# Shaping a nanobody against a plant S26 peptidase

The target is a peptidase S26 domain-containing protein from flowering plants (Mesangiospermae), possibly just one domain of it.

Target sequence: MVYGPSMLPTLNVTGDVLLVEHVSPFLGKVGPGDVVLVRATDNPRKIITKRVMGMENDFVTFLPDPGLSDSSVTVKVPKGHVWIQGDNIYASRDSRQLGPIPYGLILGKVFFRVWPPEGFGSLRQEL

Starting nanobody (VHH) sequence: QVQLVESGGGSVQAGGSLRLSCAASGNGYQILRIGWFRQAPGKEREGVAALILIDGVAYYADSVKGRFTVSLDNAKNTVYLQMNSLKPEDTALYYCAAQPVISGDFDDPFEIYDYWGQGTQVTVSA

Here is the predicted structure of the unmutated complex.
């Protein structure tokens, strides 16, 4: 098992107990700010947790090399894809390296944390 | 937390079939995946089959591919392991295990699971 800090401080590196709604992006139930479970494009056996930053046809601006450069890049998310990033921009392997993610790899929306008690609640952020 | 009860074990002759059941109770936790494991006397516990409950994708150890099938009955919260063409080498104590949806990455369908049943014995005679 490989786990990492990519959703810090929002999620602990492990141990948060989460609720996932199985949703289809085609039904408009996934949007920017939602946290999703996704199969990684470079290893389909791997399941990762990231935040949606943009849907098809959105423009997403990000730092390719945070901590090394403050230069930003803007991309347009292609049809049938989403752009995902970890909340910890310094320690996340996400769309900035993997590119846009096809809808079919999204397993569901992580909408709520039920454990630990100090973290109880919704995980959606307004972008 | 998650509770698991295996059933369906027994004795059969080589070439026979058994269906194991794993009744799962999440008790407010959502289960990401259920795995079947087995341990023969004097051997390390090994992964046999795993099912990702959200999308139904199944994984199998090479030693059981084509002979074993894992499936889910959502209405009963029960995962089945259908074991066909059984061999004496399949003799073992079979466990189901569950991993709830938790923070972190999941690289290997047979890696560490947090919740385990007590096991059900499968004995395959020559």
């Amino acid at each position: 098992m490989v786990y990492g800090p990519s959703m810090l401080p929002t999620l602990n590196v492990t141990g948060d107990v989460l609720l996932v709604e199985h949703v289809s992006p085609f039904l408009g139930k996934v949007g920017p700010g939602d946290v999703v479970l996704v199969r990684a494009t470079d290893n389909p056996r791997k399941i990762i947790t990231k935040r949606v930053m943009g849907m098809e046809n959105d423009f997403v601006t990000f730092l390719p090399d945070p901590g090394l450069s403050d230069s930003s890049v803007t991309v347009k998310v292609p049809k049938g894809h989403v752009w995902i990033q970890g909340d910890n921009i310094y320690a996340s392997r996400d769309s900035r390296q993997l590119g846009p993610i096809p809808y079919g790899l999204i397993l569901g929306k992580v909408f709520f944390r039920v454990w630990p008690p100090e973290g109880f609640g919704s995980l959606r952020q307004e972008l | 937390q998650v509770q698991l009860v295996e059933s369906g074990g027994g004795s059969v002759q080589a070439g026979g079939s058994l269906r194991l059941s794993c009744a799962a109770s999440g008790n407010g936790y959502q289960i990401l995946r259920i795995g079947w494991f087995r341990q023969a006397p004097g051997k390390e516990r090994e992964g046999v089959a795993a099912l990702i409950l959200i999308d139904g994708v199944a994984y199998y150890a090479d030693s059981v591919k084509g002979r074993f099938t894992v499936s889910l009955d959502n209405a009963k919260n029960t995962v089945y392991l259908q074991m066909n063409s059984l061999k004496p080498e399949d003799t073992a104590l079979y466990y189901c295990a569950a991993q709830p949806v938790i923070s972190g990455d999941f690289d290997d369908p047979f890696e560490i699971y947090d919740y385990w049943g007590q096991g059900t014995q499968v004995t395959v005679s020559a």

The site combines hydrophobic strand residues, including V17, L18, V20 and I47, with loops at M1–G4, L11–D16 and N43–K46. Target R39, R45 and K46 supply positive charge. Numbering is sequential along each chain and follows no antibody scheme.

All structures and binding effects here are computed, with nothing measured experimentally. Each variant is made from, and compared with, the best design so far, called the template.

## CDR3 and its neighbouring loops

Problem: Binder I102 rests against target D16 and V17, while binder D107 touches target V2 and forms a salt bridge with K46. What do I102F and D107N do?

Solution: Predicted binding is greatly reduced, and the variant cannot be placed reliably on the target. Added bulk or lost charge could be responsible. The starting design remains the template.

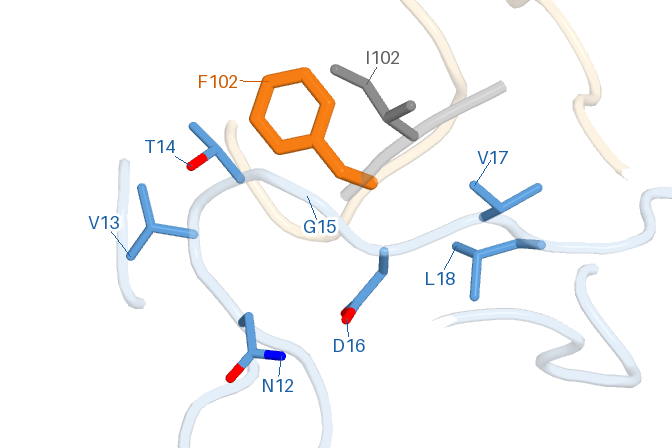
I102F near target D16 and V17, with the old side chain gray, the new one orange and target residues blue. Dashes in these pictures mark polar contacts in a single prediction; some don't hold up in repeat predictions, and the text doesn't count them.

Problem: Binder Y59 hydrogen-bonds to target R39 and touches R45; binder G104 grazes target V13, I47 and T49. How do Y59W and G104K fare?

Solution: The pair is predicted to impair binding severely and is dropped. No dependable complex emerges, and either enlarged residue might disturb the fit.

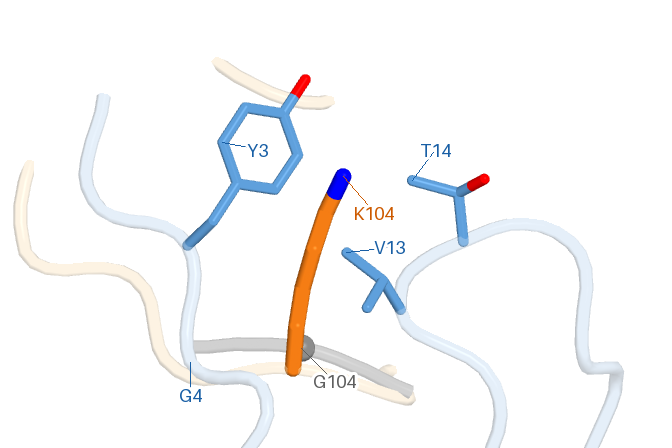
G104K beside target Y3, G4, V13 and T14.

Problem: Binder D107 touches target V2 and pairs with the charge of K46. What follows from D107Q alone?

Solution: Predicted binding is improved, and D107Q enters the template. Glutamine still lies against K46, without the salt bridge or V2 contact, and binder Y29 loses contact with target V114. The salt bridge appears dispensable, but these contacts do not explain the gain.

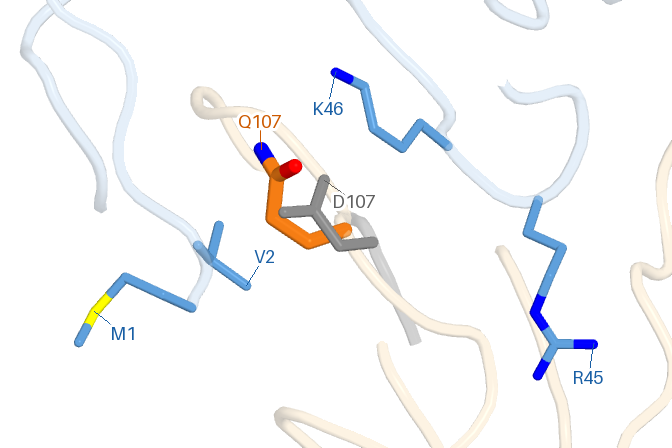
D107Q with target V2, R45 and K46.

Problem: Binder Y29 touches target V17. Binder F106 touches target V2 and I47, sharing a backbone hydrogen bond with the latter. What about Y29I with F106Y?

Solution: This variant is predicted to improve binding, and both changes are kept. I29 has no steady target contact, Y106 preserves the earlier ring's contacts, and binder Y59 gains a hydrogen bond to the backbone of target P44. A small shift in seating may help, though neither change can be credited alone.

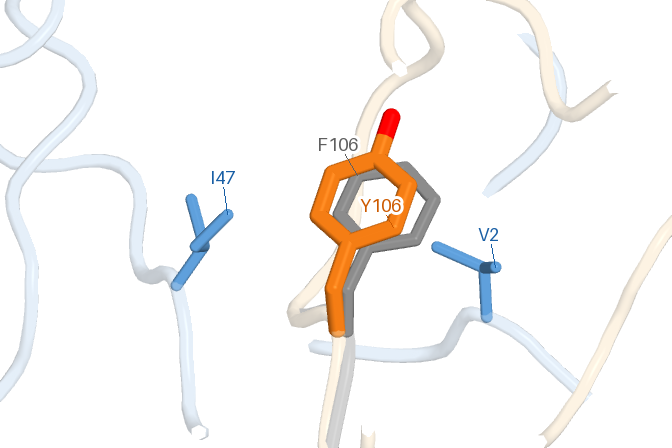
F106Y beside target V2 and I47.

## Around the target's L11–V20 stretch and R45

Problem: Binder S103 touches target L11, T14 and D16, hydrogen-bonding to the backbones of N12, G15 and D16 and to the D16 side chain. Binder F110 brushes target R45. What do S103N and F110W bring?

Solution: Predicted binding falls sharply, with no trustworthy placement, so the template stays. Asparagine may not fit serine's compact hydrogen-bond network, although tryptophan could also contribute.

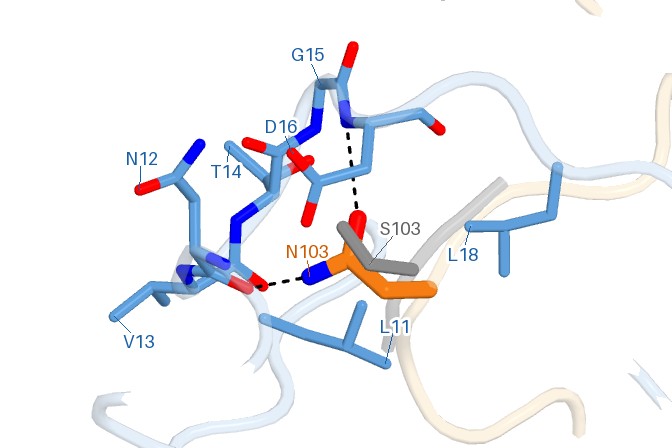
S103N among target L11, N12, T14, G15 and D16.

Problem: In the current template, binder I102 contacts target V2 and D16. What does I102F do by itself?

Solution: It is predicted to impair binding severely and is discarded. The binding arrangement is uncertain, but the loss belongs to this one change, suggesting that a rigid ring fits poorly in isoleucine's space.

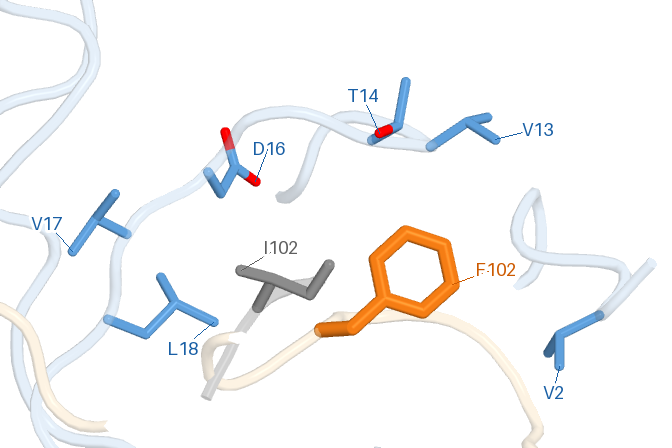
I102F near target V2, D16 and V17.

Problem: Binder Q30 touches target V20 and hydrogen-bonds to its backbone, while binder S103 engages the target's L11–D16 loop. How do Q30P and S103L compare?

Solution: Predicted binding is much reduced, no clear complex is obtained, and neither change is kept. Both remove side chains capable of hydrogen bonding, a plausible cost beside exposed target backbone.

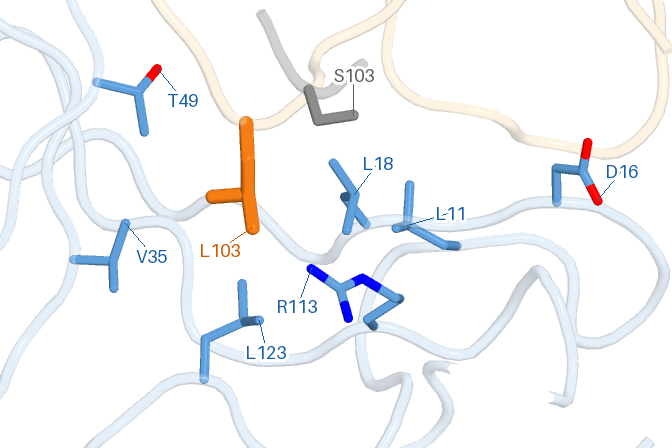
S103L with target L11, D16, L18 and T49.

Problem: Binder Q107 lies against target K46, and binder F110 lightly meets target R45. What is the effect of Q107R with F110Y?

Solution: The template stays, because predicted binding is greatly reduced. The variant has no reliable placement. Arginine might be repelled by target R45 and K46, but its effect cannot be separated from the tyrosine's.

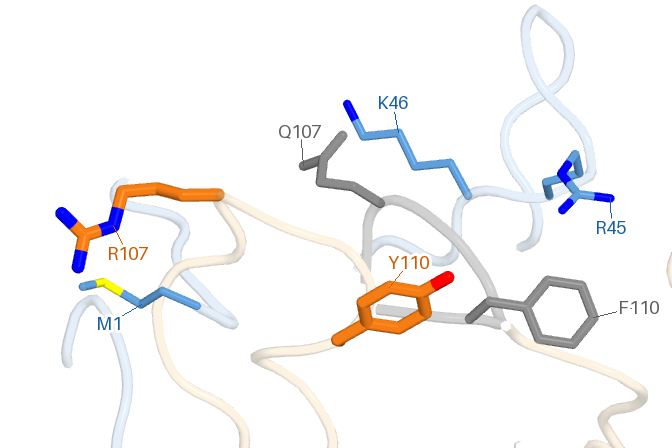
Q107R and F110Y laid onto the template's pose, near target M1, R45 and K46.

Problem: Binder V101 touches target L18 and V20 and shares a backbone hydrogen bond with L18. Binder D108 forms a salt bridge with target R45. What happens with V101P and D108Y?

Solution: Together they are predicted to impair binding strongly and are set aside. The geometry is unresolved. Proline lacks a backbone NH and tyrosine lacks a negative charge, so either interaction could be lost.

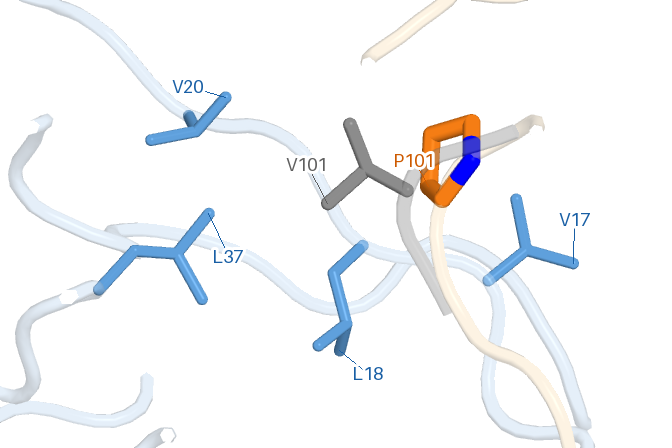
V101P laid onto the template's pose, beside target V17, L18, V20 and L37.

## Between the target's N-terminus and its strands

Problem: Binder G104 sits just within reach of target V2, Y3, G4, V13 and T49, while binder I112 contacts target M1 and V2. How do G104K and I112T fare?

Solution: Predicted binding drops steeply, leaving no credible arrangement, and the template is retained. G104K has now appeared in two heavily impaired variants, which suggests crowding at that position without proving it.

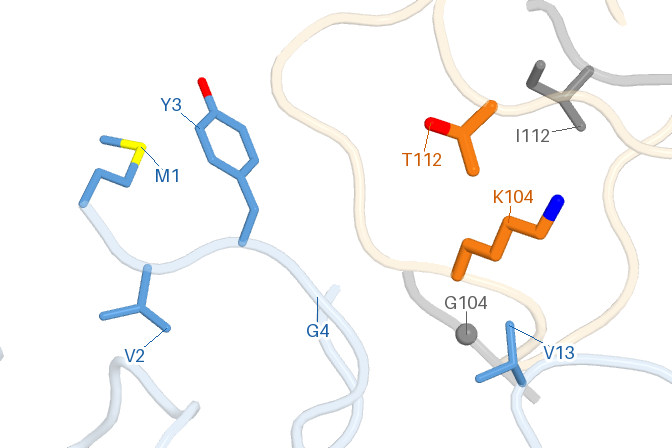
G104K and I112T with target M1, V2, Y3, G4 and V13.

Problem: Binder V101 meets target L18 and V20, and binder G104 skims the target's N-terminal loop, V13 and T49. What do V101I and G104S do?

Solution: Predicted binding is greatly reduced, so neither is kept. I101 retains valine's contacts and reaches target L37, S104 hydrogen-bonds to the backbone of target V13, and binder Q107 meets target V2. However, binder I54, Y59 and I102 lose their links to target V20, P44 and V2, respectively. The local gains may come at the cost of shifting the wider interface.

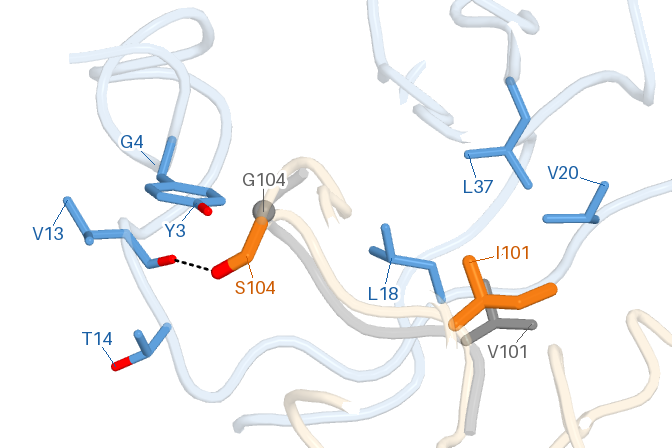
V101I and G104S near target V13, L18, V20 and L37.

Problem: With binder V101 against target L18 and V20, and binder I112 against target M1 and V2, what comes of V101M and I112T?

Solution: Predicted binding is greatly improved, and this variant becomes the template. M101 keeps valine's contacts and backbone bond while reaching target L37. T112 still touches M1 and V2 and adds a hydrogen bond to the M1 backbone. Flexible hydrophobic filling and the new polar bond may both help. Since I101 also reached L37, that contact alone does not guarantee a gain.

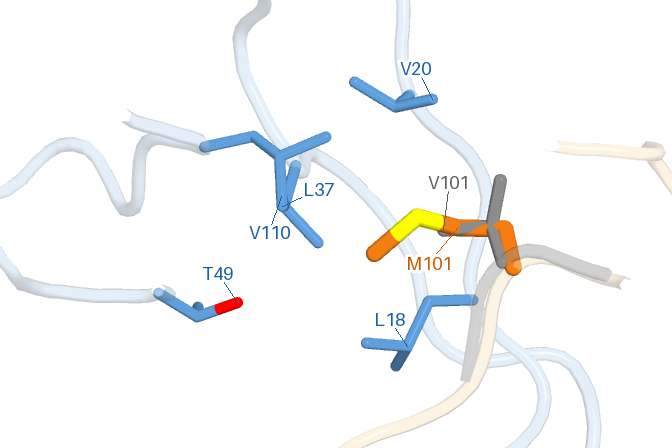
V101M among target L18, V20, L37, T49 and V110.

## The CDR3 centre and the target's basic patch

Problem: Binder S103 hydrogen-bonds to target N12, T14, G15 and D16, and binder F110 grazes target R45. What follows from S103R and F110Y?

Solution: This pair is predicted to impair binding severely and is dropped, with no settled placement. Every larger residue tried at 103 accompanies a loss, consistent with a tight polar pocket, although none is tested alone.

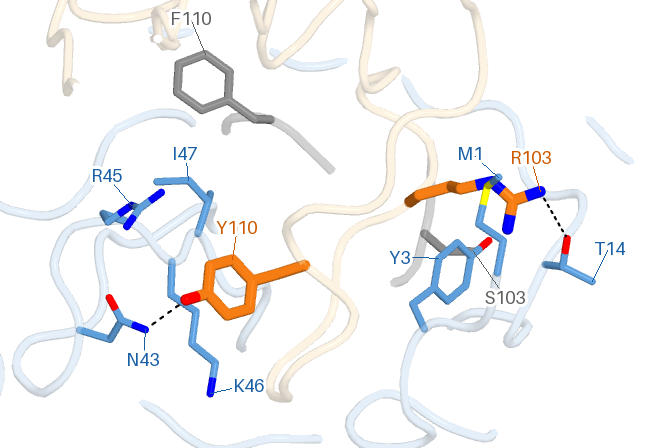
S103R and F110Y with target Y3, T14, R45 and K46.

Problem: Binder G104 lies near target V2–G4, V13 and T49; binder Y106 contacts target V2 and I47. How does G104L with Y106F compare?

Solution: Predicted binding is far weaker, the complex is poorly defined, and the template stands. Earlier templates accommodate F106, making leucine the likelier cause.

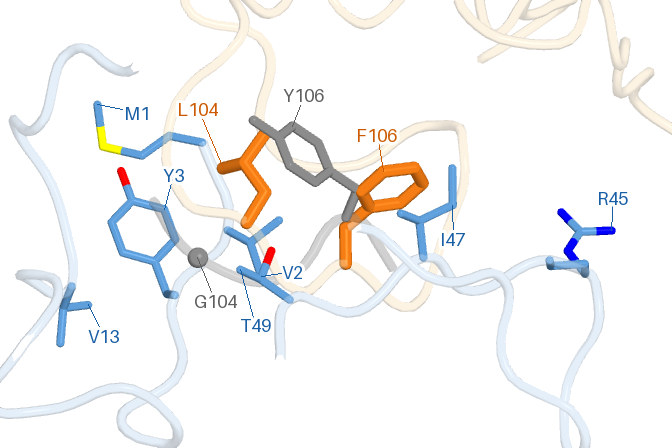
G104L and Y106F near target V2, Y3, V13, I47 and T49.

Problem: Binder D55 forms a salt bridge with target R39 and touches L107. Binder T112 contacts target M1 and V2, hydrogen-bonding to the M1 backbone. What do D55F and T112E do?

Solution: A large reduction in predicted binding rules the pair out. No reliable contacts can be read, but losing the charge pair or the short hydroxyl side chain could explain it.

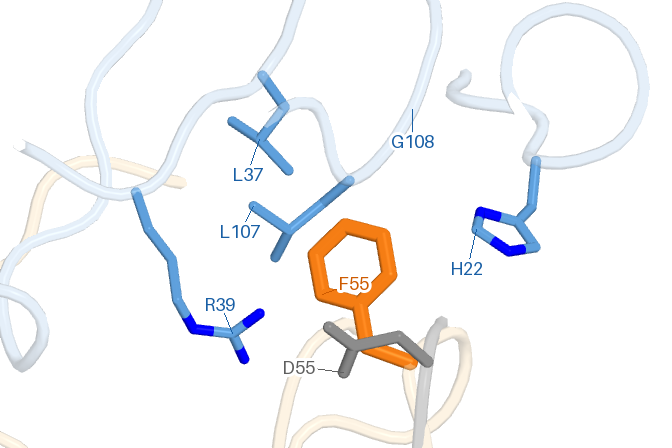
D55F laid onto the template's pose, near target H22, R39 and L107.

Problem: Binder D105 touches target K46 and I48 and shares a backbone hydrogen bond with Y3, which binder G104 also brushes. What about G104M with D105W?

Solution: They are predicted to impair binding strongly and are not carried forward. The variant finds no convincing placement, perhaps because adjacent bulky residues crowd the loop's close approach.

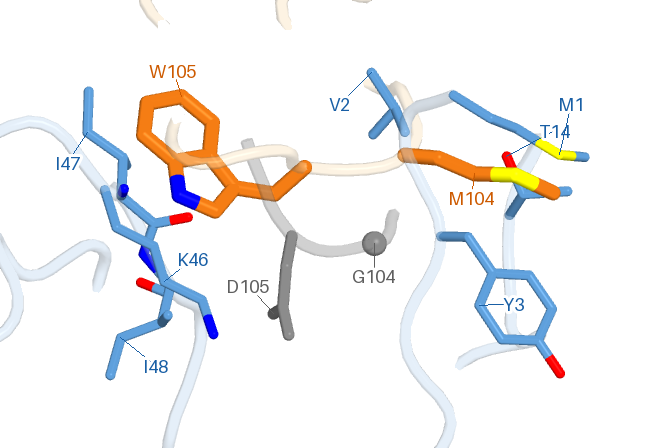
G104M and D105W laid onto the template's pose, beside target Y3, K46 and I48.

Problem: Binder G104 makes only glancing contact with target V2, Y3, G4, V13 and T49. What does G104L do alone?

Solution: Predicted binding is greatly reduced, with no dependable complex, and the template holds. This isolates a cost at 104. Glycine may be needed for its small size or the backbone shapes it allows, and either would fit all the replacements tried.

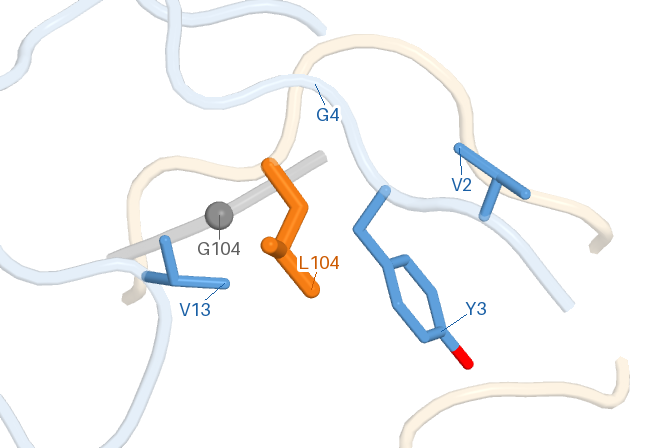
G104L beside target V2, Y3, G4 and V13.

## The whole interface

The best design carries Y29I, V101M, F106Y, D107Q and I112T. Its predicted binding is greatly improved over the start, and its interface is modelled with confidence.

Final sequence: QVQLVESGGGSVQAGGSLRLSCAASGNGIQILRIGWFRQAPGKEREGVAALILIDGVAYYADSVKGRFTVSLDNAKNTVYLQMNSLKPEDTALYYCAAQPMISGDYQDPFETYDYWGQGTQVTVSA

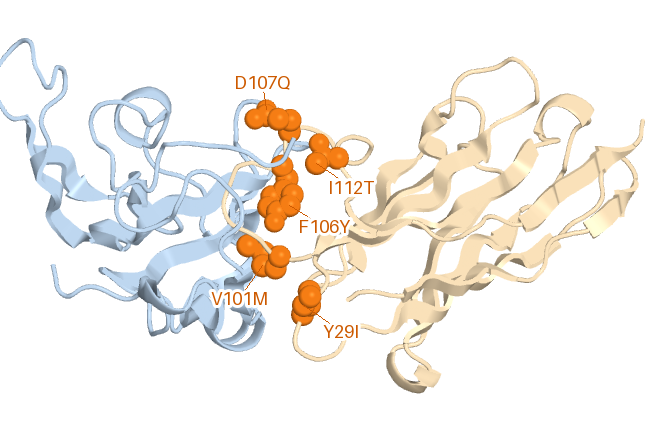
The final complex, with the target pale blue, the binder pale orange and side chains that differ from the start as orange spheres.

The predictions favor a CDR3 that lies close along the target's backbone, with binder M101, S103, D105 and Y106 making backbone hydrogen bonds to target L18, D16, Y3 and I47, respectively. The preferred side chains are a flexible hydrophobe at 101, isoleucine at 102, a small hydroxyl at 103, glycine at 104 and an aromatic ring at 106. Neutral glutamine is favored over aspartate at 107. Threonine suits 112 beside target M1, though its benefit is seen only together with M101.

Around this core, the favored design keeps binder D55 and D108 paired with target R39 and R45. Binder Q30 and Y59 supply hydrogen bonds, while binder I52 and I54 cover target I47 and V20.

The clearest things to avoid are phenylalanine at 102 and leucine at 104. Paired changes also argue, less directly, against other replacements of G104, larger residues at 103 or 105, proline at 30 or 101, positive charge at 107, and removing the acids at 55 or 108. Above all, the predictions favor keeping the centre of CDR3 small, even where its light contacts seem to leave room.